The binder, an antibody Fv, covers a mostly helical, highly charged face of a YdeI/OmpD-associated family protein from Actinomycetes. All structures and effects on binding described here are computer predictions, not measurements.

Target: MAAGEVLEVEVELDTAPRELEVPEPLAEALARDSRAQAFWETLSYSNRQWHVLQVTSAKTDTTRERRIEKSIGMLRDGRAR

Starting Fv: VH: QVQLQESGPGLVKPSETLSLTCTVSGSSIGSYWWHWVRQPPGKGLEGLGVILIRGKPGYNSALMSRVTISKDNSKSQVSLKMSSLTAADTAVYYCARDPIYDPNAVWGQGTTVTVSS VL: DIQMTQSPSSLSASLGDRVTISCSASQGVMGFLNWYQQKPDGTVKLLIYYASKLASGVPSRFSGSGSGTDYTLTISSLQPEDIATYYCQQDFGDTDTFGGGTKLEIK

Co-folded model of the target and the binder:
């Protein structure tokens, strides 16, 4: 377990929280809507990830854009998911 | 209050193209989704398609080769074009605002289109 | 397209009855499910959006529930003005699709 003791060897642990990669189209949509952006910033990682997955799992450009716009509408309405 | 009014020809011939316009008053159209829906006599509602906020349309797969939906934000208008009409396209045609951004969704009164020789 | 199967296709009930209408989707729609009322004169009105949220001005006797593929509209106490045809509609896929409708009549 705790091996690392030995010493002070600078071991870079991968303990940092994983950053959520927000698809650029979703990030741009959030930036255009200050009310949605504000609510987005209150979300847990899990709820943000849910929105990202709806966008990244879309199989067509039309479905992807629909899901981005639905996410913005939900966020404006104060709905986490 | 938001109002939607469909307009266009009531009688069209087979093989021609239907053009309908939905004029929206009391609201801008740029922040909402807009739908076209039809109802043949004695039958249920059938979605034709939607136009998204940024202008991308989505179409009913059975009709997508014949349907075009567009909008003109400056005129507050949403348009439907449908080519290659047959008698099966006889229906009441409605435009509607999508409720996802606004719990006060609104439908137009509908306009009757008859396809006949 | 996502297919919506609505049942029953018609229903006759007495005033004051609890009425339940079901809607099943060919794939999960993640709560993006709306309910509409169409009066005999053709007028269409939103009742429920996001599966369970009541639209503006809609009486509280209407409620929606469900998740995944299965959704339900409930009228807790049927009133005379509820004579109508009811449609579910998903707005999750590339385009919206409607159920076949449920025609509700009062005995």

Numbering is sequential along each chain, and residues without a heavy-chain or light-chain label belong to the target. Initially, the heavy chain lies over acidic D61, E65 and E69, while the light chain meets basic R66, R67 and K70 and hydrophobic W50 and M74. Each trial is compared with the parent, the best design so far.

## Trial 1

Heavy-chain I53→Y with light-chain F32→L/G93→N is predicted to diminish binding sharply. In the parent, these positions contact E69, the W50/K70/M74 patch and R66, respectively. Losing the aromatic ring or the flexible glycine could matter, but the variant has no reliable pose to tell us. The parent stays.

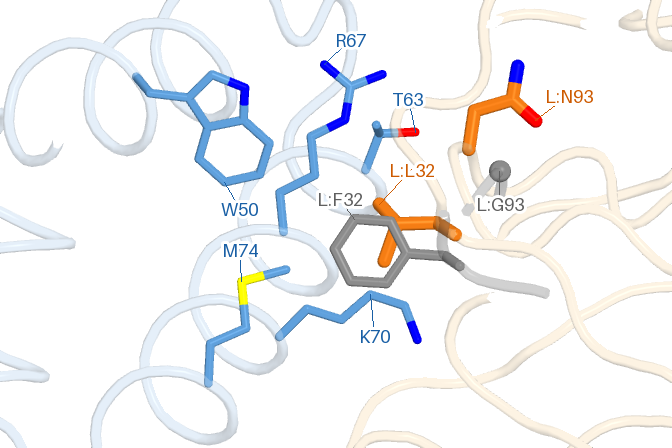
Light-chain F32→L/G93→N near W50, R67, K70 and M74, with old side chains gray, new ones orange and target residues blue. The close-ups each come from a single predicted structure, whose polar contacts are dashed; the text goes by what most predictions agree on, which may be fewer bonds.

## Trial 2

With heavy-chain W33→F/K56→I and light-chain D96→S, predicted affinity falls. Phenylalanine still touches E69 but lacks tryptophan's hydrogen bond and its packing against R66 and K70. Isoleucine keeps only T62 of the lysine's three partners, and serine cannot form the salt bridge to R66. Any of these losses could contribute, and the changes are dropped.

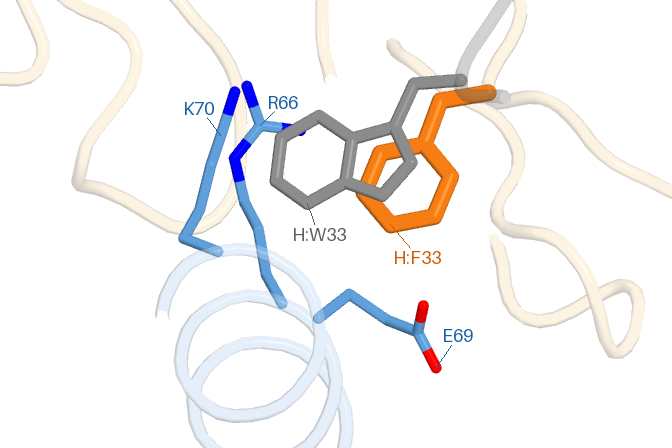
Heavy-chain W33→F beside R66, E69 and K70.

## Trial 3

Heavy-chain I100→Y/Y101→W plus light-chain D96→G is predicted to be harmful. The new tyrosine keeps the K70 contact, and tryptophan extends from G73 to E69 and K70. Glycine gives up the R66 salt bridge, although other aspartates step in. Both setbacks with usable poses remove light-chain D96, which is suggestive but not proof. The parent is kept.

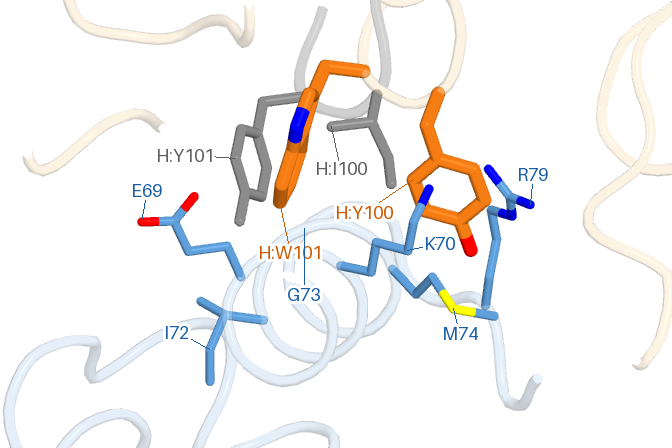
Heavy-chain I100→Y/Y101→W around E69, K70, G73 and M74.

## Trial 4

Predicted binding is greatly reduced by heavy-chain L52→E/R54→L with light-chain F32→K. No dependable pose emerges, so explanations rest on the parent: glutamate would face acidic E65 and E69, and lysine would replace a ring lying against W50, K70 and M74. Both risk repulsion, which might outweigh removing an arginine from beside the target's R32. Nothing carries forward.

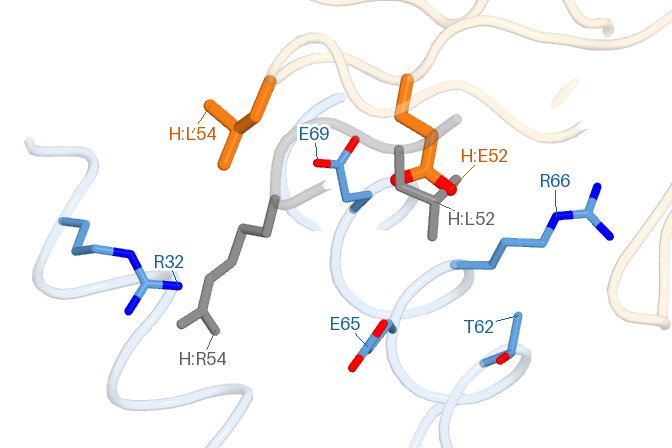
Heavy-chain L52→E/R54→L near R32, E65, R66 and E69.

## Trial 5

Heavy-chain L52→H with light-chain K53→R/F92→E is predicted to diminish binding. Histidine retains E65 but loses R66 and E69. Arginine preserves the D77 salt bridge while approaching like-charged R79, and glutamate trades packing on R67 for a salt bridge. That new pair apparently cannot offset the rest, so the parent remains.

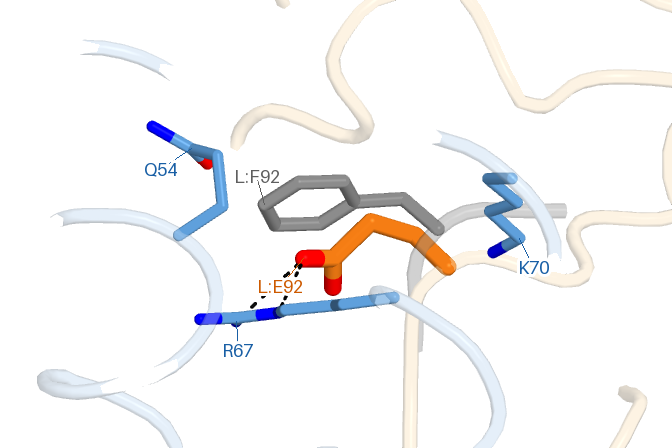
Light-chain F92→E beside Q54, R67 and K70.

## Trial 6

Light-chain Y50→I leaves predicted binding essentially unchanged. The tyrosine only grazes G73, M74, D77 and R79, and isoleucine just brushes R79, so there is probably little to lose in this pose. The tyrosine stays.

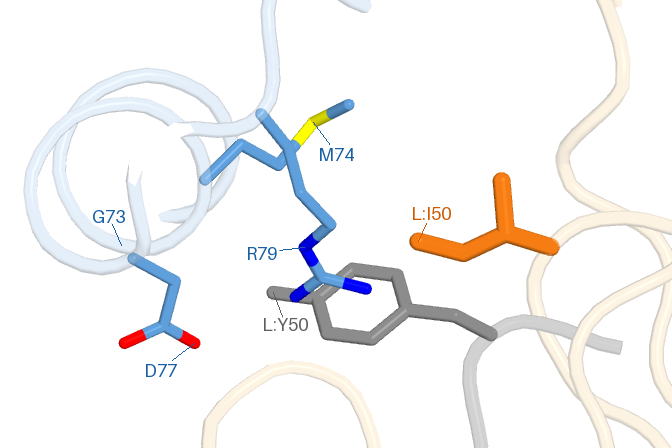
Light-chain Y50→I near G73, M74, D77 and R79.

## Trial 7

Heavy-chain Y101→F is predicted to be harmless, though no real gain. The ring's contacts move from G73 to M74 and R79, suggesting that the hydroxyl is dispensable in this parent. The change is not adopted.

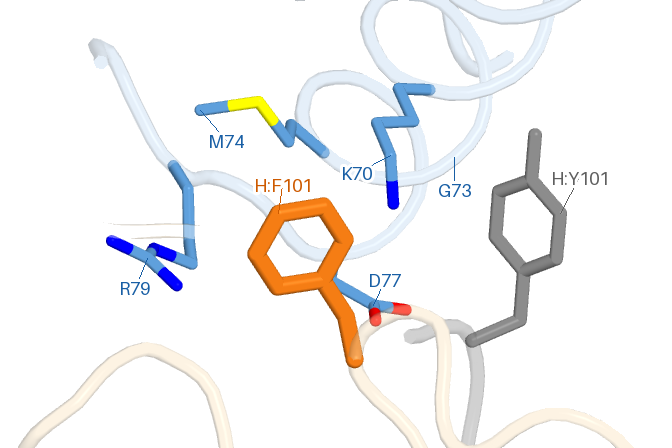
Heavy-chain Y101→F near G73, M74 and R79, with the old binder laid onto the new pose.

## Trial 8

Heavy-chain P103→D is predicted to boost binding. Neither residue makes a lasting target contact, so the effect is presumably indirect. Heavy-chain D98 gains a salt bridge to R66, and heavy-chain Y101 now packs against M74 and hydrogen-bonds to D77. Removing a rigid proline may let CDR-H3 settle differently. This becomes the parent.

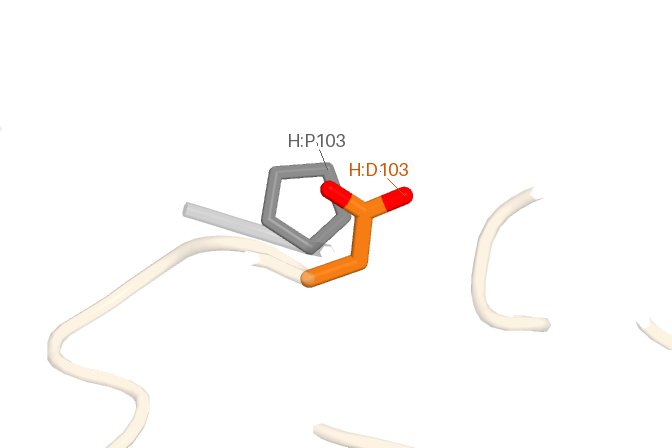
Heavy-chain P103→D, with the old binder laid onto the new pose and no target residue close enough to draw.

## Trial 9

After heavy-chain L52→K, predicted affinity barely moves. Lysine forms salt bridges with E65 and E69, but the leucine's packing disappears, as do the contacts of heavy-chain I53 with E69. Gains and losses seem to cancel, and leucine is retained.

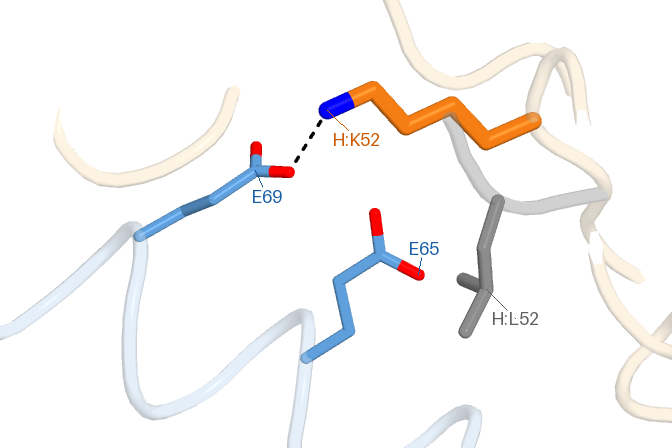
Heavy-chain L52→K beside E65 and E69, with the old binder laid onto the new pose.

## Trial 10

For heavy-chain L52→R with light-chain Y50→W/D94→L, predicted affinity falls steeply. The parent's aspartate hydrogen-bonds to T60 and T63, which a leucine side chain cannot do. The other two changes add bulk, and without a trustworthy pose the cause is unresolved. All three are discarded.

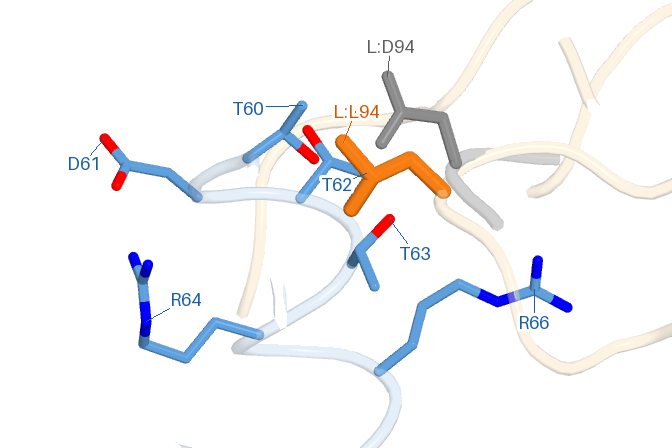
Light-chain D94→L near T60, T62 and T63, with the variant laid onto the earlier design's pose.

## Trial 11

Predicted binding is improved by heavy-chain I53→K/P57→T with light-chain F92→Y. Lysine still packs against E69 and adds a salt bridge. Threonine makes a backbone hydrogen bond to T62, which proline hardly touched. Tyrosine keeps the R67 contacts and adds a hydrogen bond to Q54. Nearby, heavy-chain R54 and K56 both pair with E65. The credit cannot be divided, and all three enter the parent.

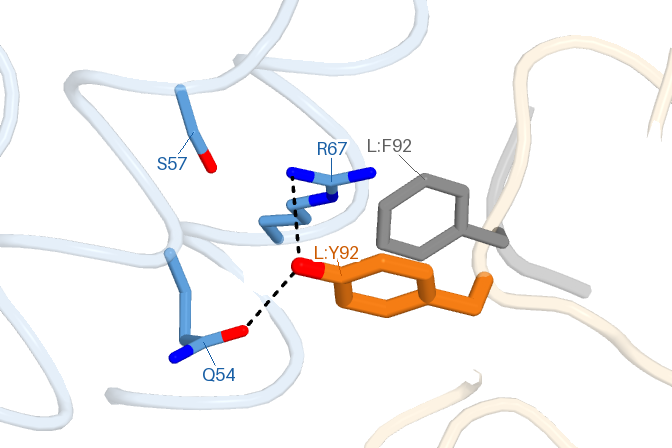
Light-chain F92→Y beside Q54, S57 and R67.

## Trial 12

Heavy-chain W33→N is predicted to be roughly neutral. Asparagine loses the packing on R66, E69 and K70 but keeps the E69 hydrogen bond, while heavy-chain H35 gains one to R66. Phenylalanine in trial 2 lacked that E69 bond, so a donor may matter more than size. Tryptophan stays.

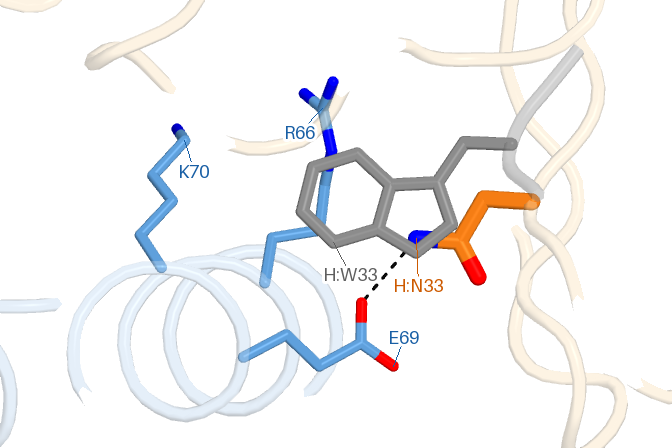
Heavy-chain W33→N beside R66, E69 and K70.

## Trial 13

Light-chain Y50→E reduces predicted binding. Unlike in trial 6, the parent's tyrosine now packs against M74, R79 and R81, and glutamate replaces all that with a salt bridge to R79. Heavy-chain K53 and K56 also lose their salt bridges. The ring appears more useful here than a charge, and it is kept.

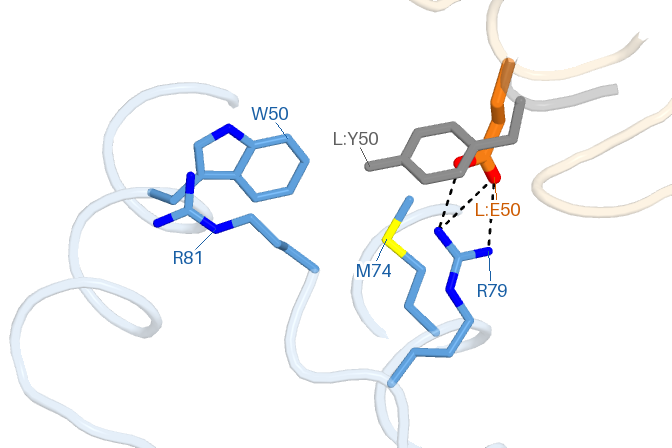
Light-chain Y50→E near M74, R79 and R81.

## Trial 14

Predicted affinity falls with light-chain Y92→I. Isoleucine holds on to R67 but cannot hydrogen-bond to Q54. This supports a role for the tyrosine, although the same two heavy-chain salt bridges vanish again, so the cost may not be purely local. The parent stands.

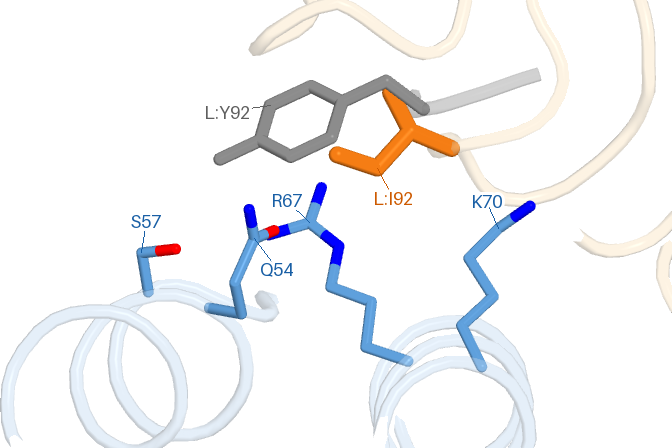
Light-chain Y92→I beside Q54, R67 and K70.

## Trial 15

Heavy-chain K56→L is predicted to be helpful. It exchanges a salt bridge with E65 for packing against D61, T62 and E65, and light-chain K53 regains its bridge to D77. With heavy-chain R54 already pairing with E65, a second positive charge may be worth less than a snug fit. Isoleucine in trial 2 reached only T62, though in a different background. Leucine is carried forward.

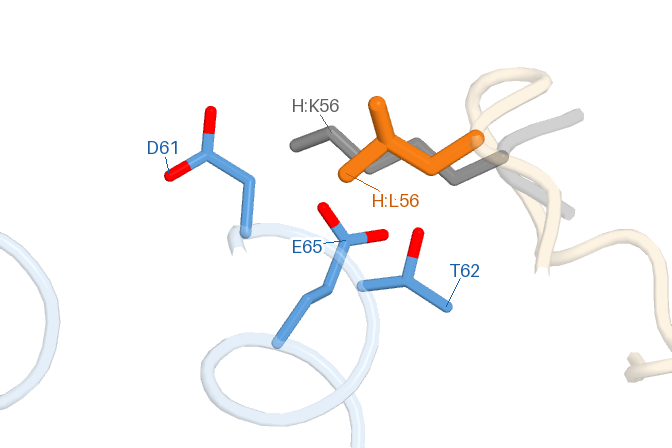
Heavy-chain K56→L against D61, T62 and E65.

## What the predictions favor

The best design carries heavy-chain I53→K/K56→L/P57→T/P103→D and light-chain F92→Y, and its predicted binding is far better than the starting Fv's.

Final Fv: VH: QVQLQESGPGLVKPSETLSLTCTVSGSSIGSYWWHWVRQPPGKGLEGLGVILKRGLTGYNSALMSRVTISKDNSKSQVSLKMSSLTAADTAVYYCARDPIYDDNAVWGQGTTVTVSS VL: DIQMTQSPSSLSASLGDRVTISCSASQGVMGFLNWYQQKPDGTVKLLIYYASKLASGVPSRFSGSGSGTDYTLTISSLQPEDIATYYCQQDYGDTDTFGGGTKLEIK

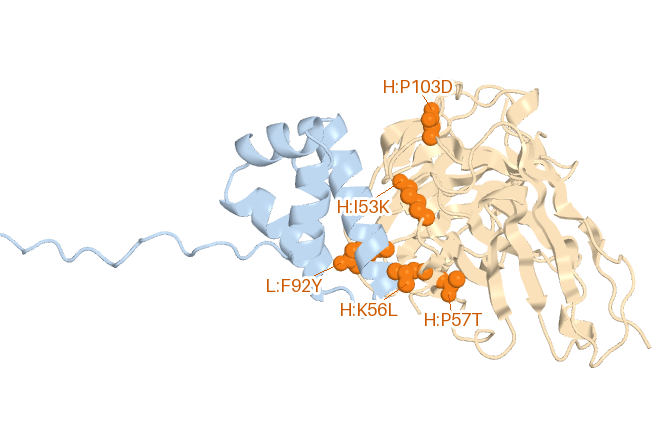
The final complex, with the target pale blue, the binder pale orange and side chains that differ from the start as orange spheres.

On the acidic side, the predictions favor positive charges at heavy-chain 53 and 54 for E69 and E65, leucine packing at heavy-chain 56, and probably a hydrogen-bond donor at heavy-chain 33. Basic R66 and K70 pair with aspartates at heavy-chain 98 and light-chain 91 and 96, while light-chain D94 hydrogen-bonds to T63. Aromatic rings at heavy-chain 101 and light-chain 32 and 50 surround M74, and tyrosine at light-chain 92 reaches both R67 and Q54. Outside the interface, aspartate is preferred to proline at heavy-chain 103.

Avoid glutamate at light-chain 50 and isoleucine at light-chain 92. Be wary of replacing light-chain F32, D94 or D96, although those changes were tested only in combinations. Even on this charged surface, a new salt bridge does not reliably improve predicted binding when it costs existing packing.